The target is the protein component of ribonuclease P from Alphaproteobacteria.

Target sequence: MINKIRLRKDFINIQNNGNKNVCSSFIIQSYKNNSHNQPSRFGFTASKKVGGAVVRNKAKRRMRELVYSLKDRFKEFGYDYVLIARKNIVDKKFEDLKKDLNNTLKKMFP

Starting minibinder sequence: NEEIEELVEEIGDEMLDTQYEYLDQLAEATSLSEKKSILSSFSSELNSMLSANPEIAYQLEEMKEMLIDGFEAKI

Modelled complex:
Amino acid sequence: MINKIRLRKDFINIQNNGNKNVCSSFIIQSYKNNSHNQPSRFGFTASKKVGGAVVRNKAKRRMRELVYSLKDRFKEFGYDYVLIARKNIVDKKFEDLKKDLNNTLKKMFP
Amino acid sequence: NEEIEELVEEIGDEMLDTQYEYLDQLAEATSLSEKKSILSSFSSELNSMLSANPEIAYQLEEMKEMLIDGFEAKI
Repeated sequence: MINKIRLRKDFINIQNNGNKNVCSSFIIQSYKNNSHNQPSRFGFTASKKVGGAVVRNKAKRRMRELVYSLKDRFKEFGYDYVLIARKNIVDKKFEDLKKDLNNTLKKMFP
Repeated sequence: NEEIEELVEEIGDEMLDTQYEYLDQLAEATSLSEKKSILSSFSSELNSMLSANPEIAYQLEEMKEMLIDGFEAKI
């Protein structure tokens, strides 16, 4: 189960004050919120650059499944993460997306 | 209203993406004058997004202000 970021102000804070790591299929923003006892939370965004409404919903769904598939590689507590869809996410094989995420997480948490 | 909430989410995602793109431009700027010009363009584009969507503009006014403030803080 993934705890979701729901408030617009939280997305804004993460983008203004967090770190970003870019790959071809998505961007991961991360923000250490100093709430050590709070489970880490996840947000997902997709703009019109990715496509129409159906394509954007698919992209968000793929990113949620991707996070779930590697959930033990994220910090369990005290972080807010936002994944931003890029155009390539809808056409890549899921296993290639998992490799991309795993490599990105290695850079984020060496 | 589900249609209104979907539009607010869509425009909110666009506003975040717009700031992201302008932050990339800001990172390449070398002078204060250039950075202030980028801020002005960013602010204008956010205003245009809200003017184009008057039925939800008031729900996103605070988001616009927070994005502009966060952008300005990086100059």

All structures and binding outcomes here are computer predictions, and none has been measured.

The first variant makes the change K74->M in the binder's third helix, where the lysine rests against target N16 and hydrogen-bonds to its backbone. Predicted affinity falls sharply, so the starting sequence remains the working design. The variant cannot be placed reliably on the target, perhaps because a methionine side chain cannot donate that hydrogen bond.

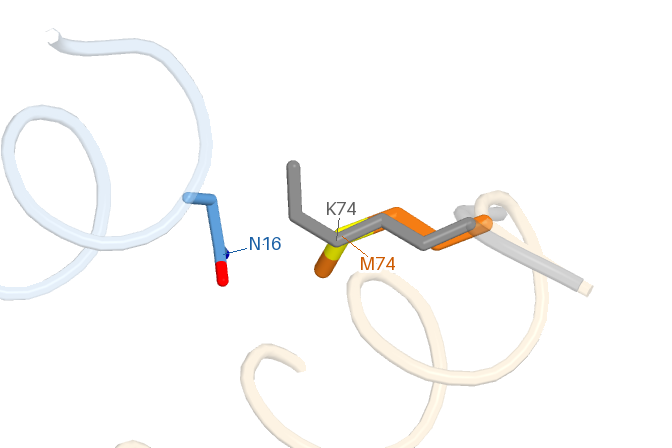
K74->M laid onto the earlier pose near target N16, with the old side chain gray, the new one orange and the target blue. Throughout, dashed lines are the polar contacts of just the one model drawn; the description keeps to bonds found in a majority of the models.

Next comes D13->E in the first helix. The aspartate touches target T45, hydrogen-bonds to the backbone of A46 and forms a salt bridge with K60. This change is predicted to impair binding severely, and no dependable bound arrangement emerges. Since the charge is preserved, the extra methylene may put the carboxylate out of position.

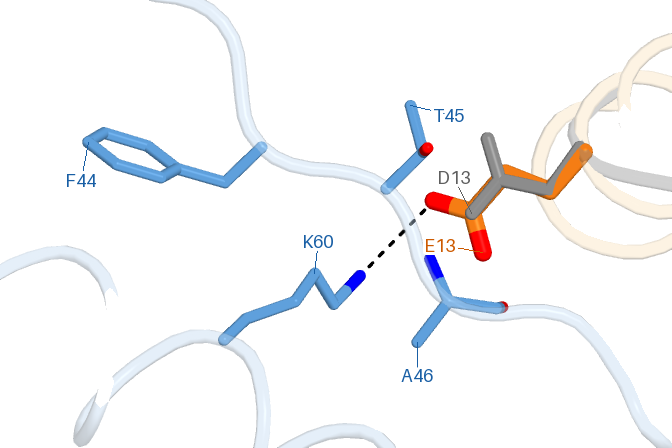
D13->E with target F44, T45, A46 and K60.

L16->Y replaces a first-helix leucine that lies against target F11, I12 and Q15, with its backbone hydrogen-bonded to Q15. The variant is expected to be a much weaker binder. Its position on the target is uncertain, and a plausible reason is that the rigid ring does not fit where leucine does.

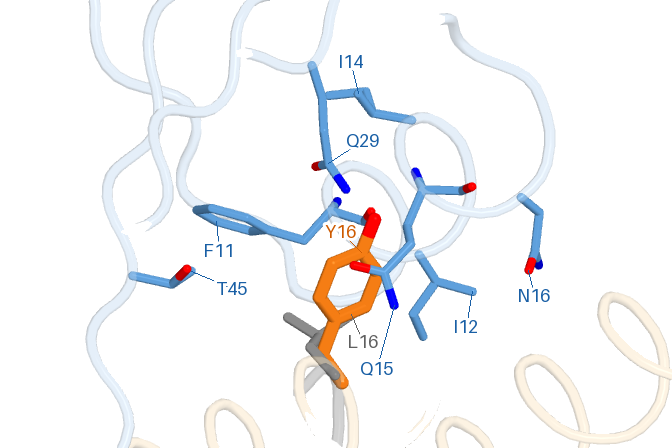
L16->Y laid onto the earlier pose, near target F11, I12, Q15 and T45.

With D17->V, the first helix exchanges an aspartate that touches target S47 and forms a salt bridge with K49. Predicted affinity increases, and this becomes the working design. Valine keeps only the contact with S47. A compact nonpolar group may be cheaper to shield from water there than a carboxylate, and binder E21 still pairs with target K49.

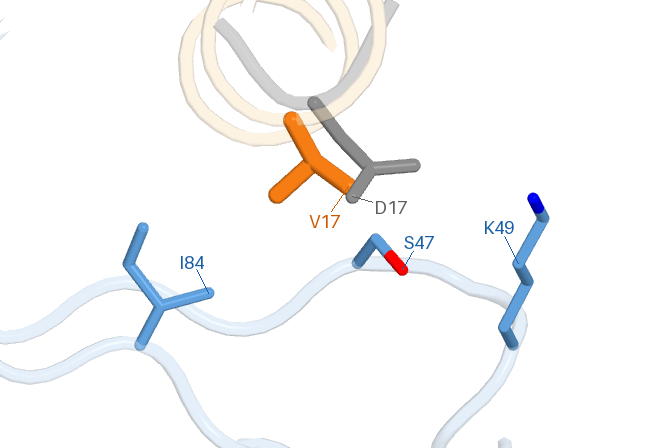
D17->V with target S47, K49 and I84.

E14->Q alters a first-helix glutamate that contacts target S47 and K48 and hydrogen-bonds to the K48 backbone. The change is predicted to weaken binding greatly. Glutamine still touches K48 but loses S47 and the hydrogen bond, which suggests that the backbone prefers a charged acceptor to a neutral amide.

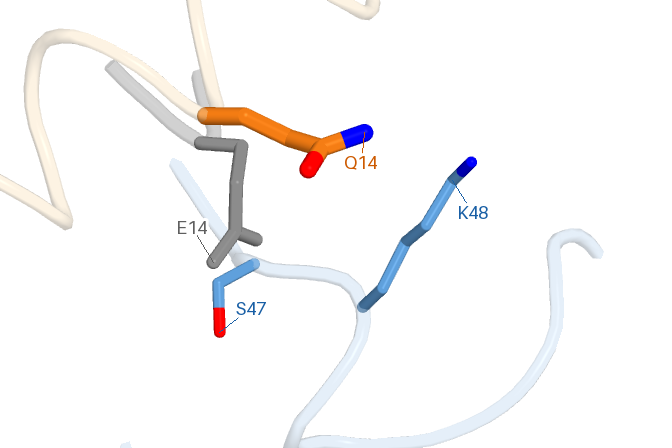
E14->Q beside target S47 and K48.

Farther along that helix, E21->F replaces the glutamate paired with target K49. Predicted affinity decreases steeply. Phenylalanine finds no lasting partner on the target. With binder D17 already gone, leaving the lysine without a countercharge may be costly.

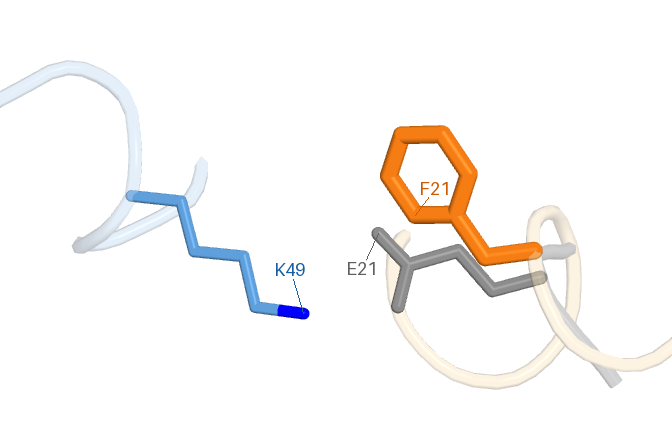
E21->F and target K49.

Y20->A changes a first-helix tyrosine that lies across target K20, I27 and I84. Predicted affinity is about the same, and the working design keeps tyrosine. Alanine only grazes target Q15 and K20, while binder E62 gains a salt bridge with target K9. Either the ring contributes little overall or the new pairing offsets its loss.

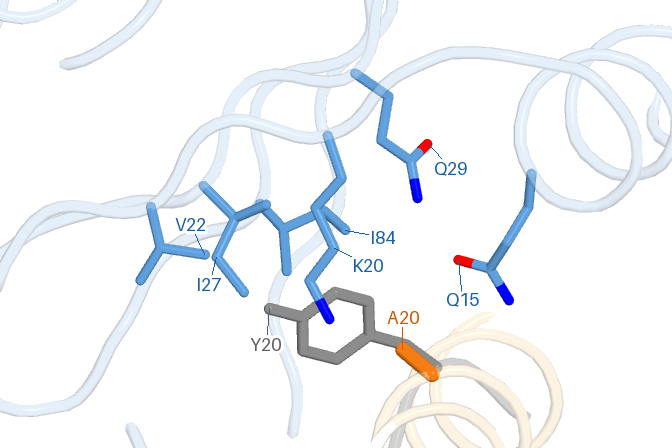
Y20->A among target Q15, K20, I27 and I84.

D13->G returns to the aspartate that engages target T45, A46 and K60. A far weaker binder is expected, and no convincing complex forms. Glycine has no side chain to make those contacts, and its flexibility may also loosen the helix.

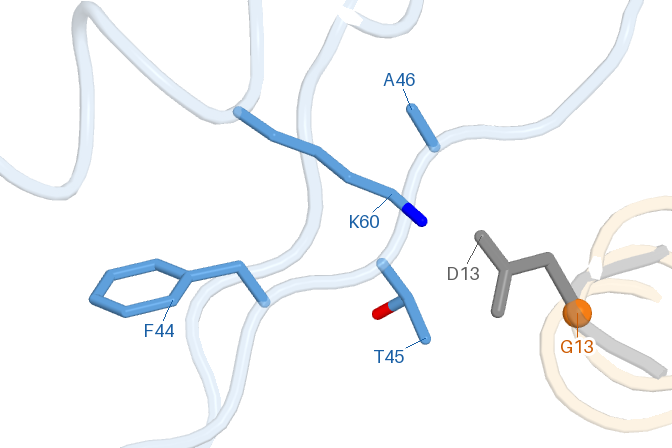
D13->G laid onto the earlier pose, with target F44, T45, A46 and K60.

In Q19->L, the residue replaced is a first-helix glutamine that hydrogen-bonds to target Q15 and N16. Predicted affinity falls a long way. The binder no longer has a well-defined position, probably because leucine, though similar in size, cannot hydrogen-bond through its side chain.

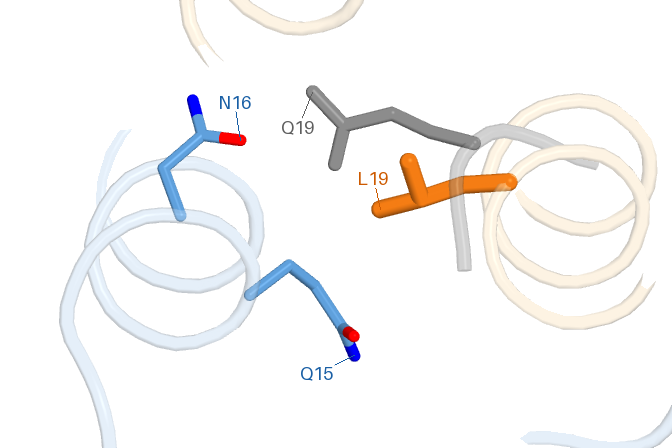
Q19->L beside target Q15 and N16.

E21->D shortens the binder's acidic partner for target K49. This is predicted to impair binding heavily. Aspartate still makes the salt bridge, so the contacts do not explain the result. Taken with the phenylalanine variant, it suggests that glutamate offers more than charge, perhaps reach or a greater tendency to form helix.

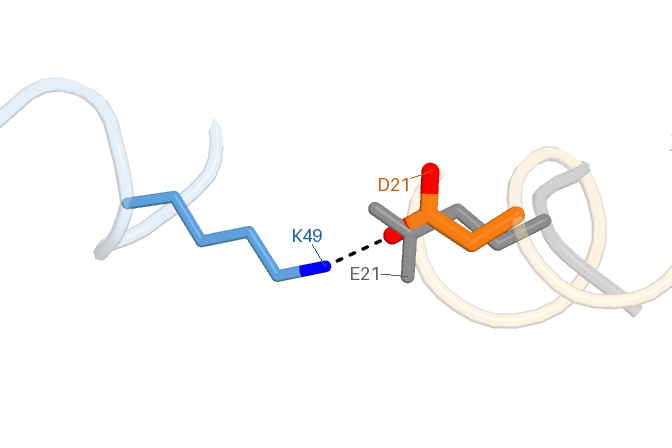
E21->D and target K49.

E14->D shortens the glutamate that touches target S47 and K48 and hydrogen-bonds to the K48 backbone. Predicted affinity rises, and D14 joins V17 in the working design. Aspartate gives up S47, retains the interactions with K48 and adds a salt bridge to target R56. Binder E10 trades its own salt bridge with R56 for a backbone hydrogen bond, and binder D13 settles against target A46. The shorter acid seems able to serve the backbone and the arginine at once, as neutral glutamine could not.

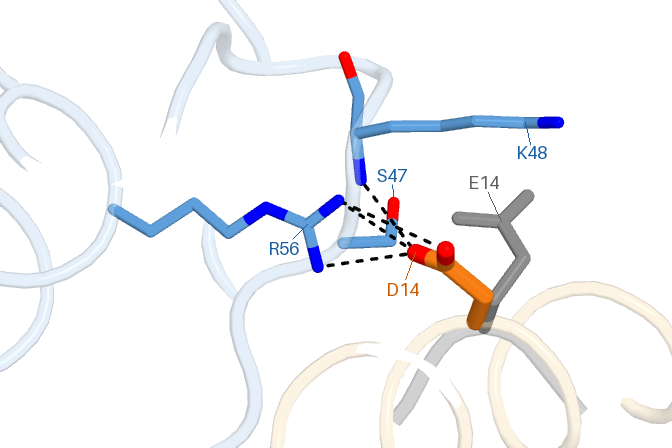
E14->D with target S47, K48 and R56.

L16->M changes the leucine that now touches target F11 and I12 and hydrogen-bonds through its backbone to Q15. There is a large decrease in predicted affinity. Methionine keeps F11 and the hydrogen bond but leans on Q15 instead of I12. Binder Y20 gains contacts with target Q15 and Q29, while binder E10 loses its hydrogen bond to target R56 and binder K74 its packing against target N16. As with tyrosine, the likely lesson is that this patch prefers leucine's shape.

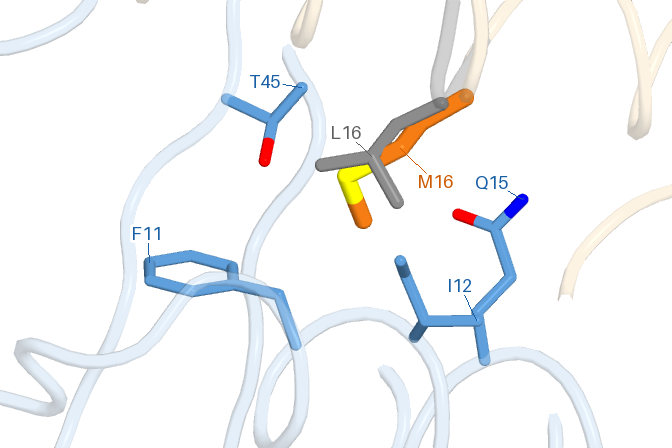
L16->M among target F11, I12, Q15 and T45.

D13->Q puts an amide in place of the acid that contacts target T45, A46 and K60. The variant is expected to be a weaker binder. Glutamine keeps T45 and the A46 backbone bond, but meets K60 with a hydrogen bond instead of a salt bridge. Binder E9 and D14 lose their salt bridges to target K60 and R56, respectively, and binder E10 reverts to a salt bridge with R56. The variants at this position together suggest that both charge and short reach matter.

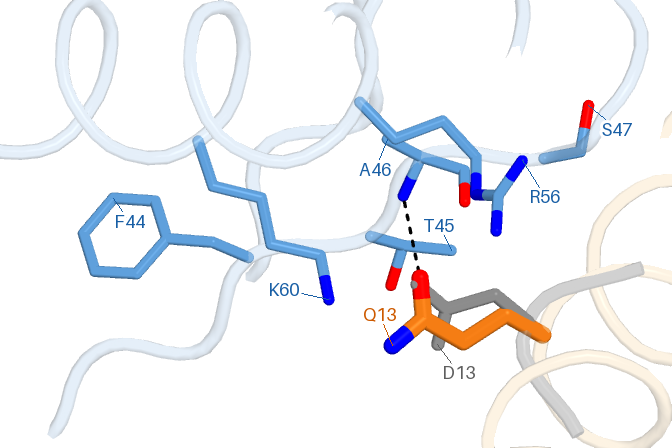
D13->Q with target T45, A46, R56 and K60.

Q19->L is now made in the design carrying D14, where the glutamine still hydrogen-bonds to target Q15 and N16. It is predicted to weaken binding drastically. Once more no reliable complex appears, supporting the idea that these polar contacts matter in either background.

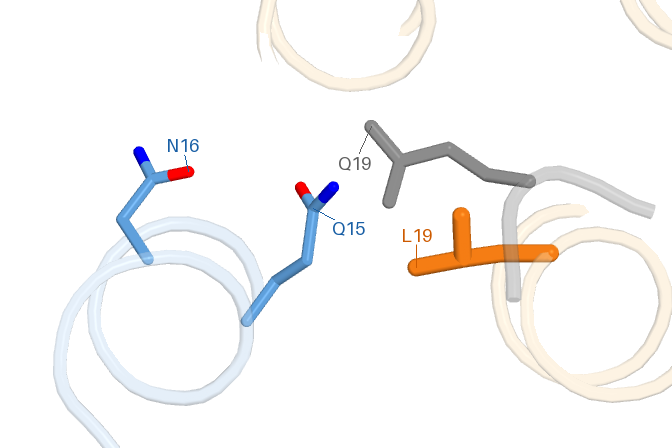
Q19->L with target Q15 and N16.

Y20->V replaces the tyrosine, which at this stage rests on target K20 and I27. The change is predicted to improve binding and enters the working design. Valine sits against target Q15 instead, and binder L16 also gains contact with Q15. Valine may fill space that alanine hardly reaches, although alanine was tried before D14 was present.

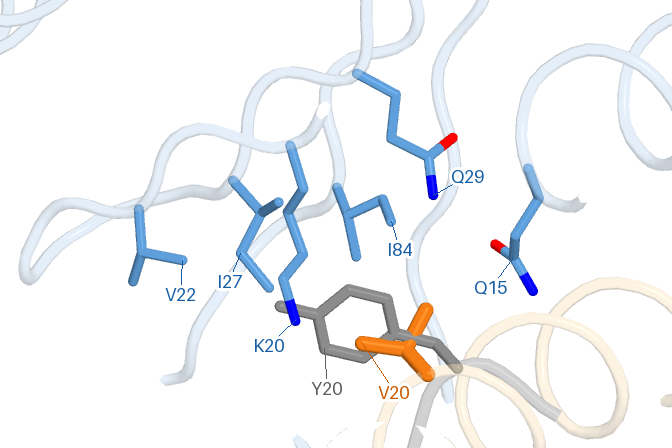
Y20->V among target Q15, K20, I27 and I84.

In the third helix, M66->L changes a methionine that touches target K9 and I12. Predicted affinity is essentially unchanged, so methionine stays. Leucine keeps I12, loses K9 and adds a backbone hydrogen bond to target N16, while binder K74 stops packing against N16. These gains and losses may roughly cancel.

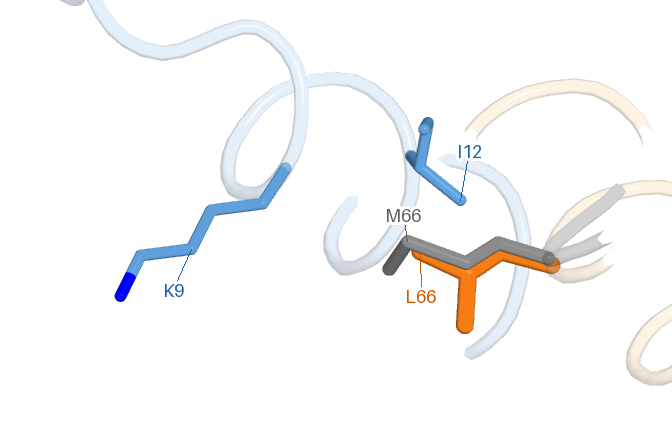
M66->L beside target K9 and I12.

The best design overall carries E14->D/D17->V/Y20->V. Its interface is modelled with confidence, and it is expected to be a much stronger binder than the starting design.

Final sequence: NEEIEELVEEIGDDMLVTQVEYLDQLAEATSLSEKKSILSSFSSELNSMLSANPEIAYQLEEMKEMLIDGFEAKI

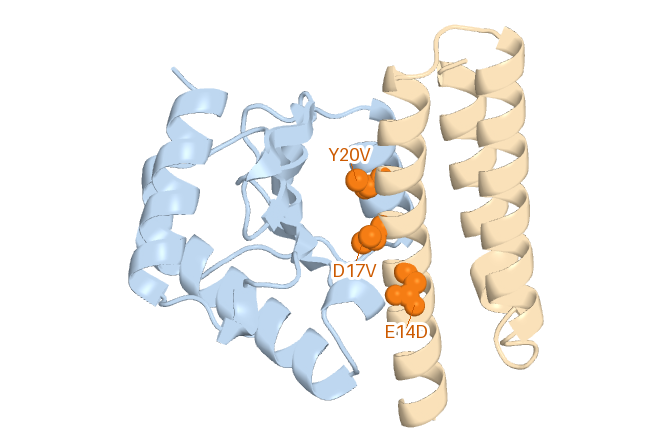
The final complex, with the target pale blue, the binder pale orange and the side chains from E14->D/D17->V/Y20->V as orange spheres.

Against this target, the predictions favor a first helix that presents acids of particular lengths to a basic surface. Aspartate suits binder positions 13 and 14, reaching the backbones of target A46 and K48 and the charges of K60 and R56, whereas glutamate suits position 21, opposite target K49. They also favor modest, branched nonpolar side chains: leucine at 16 against target F11 and I12, and valines at 17 and 20 against target S47 and Q15. Binder Q19 and K74 appear to need their hydrogen-bonding side chains near target N16, while position 66 accepts methionine or leucine over target I12. The changes to avoid are removing or resizing the favored acids, putting tyrosine or methionine at 16, and making 19 or 74 nonpolar.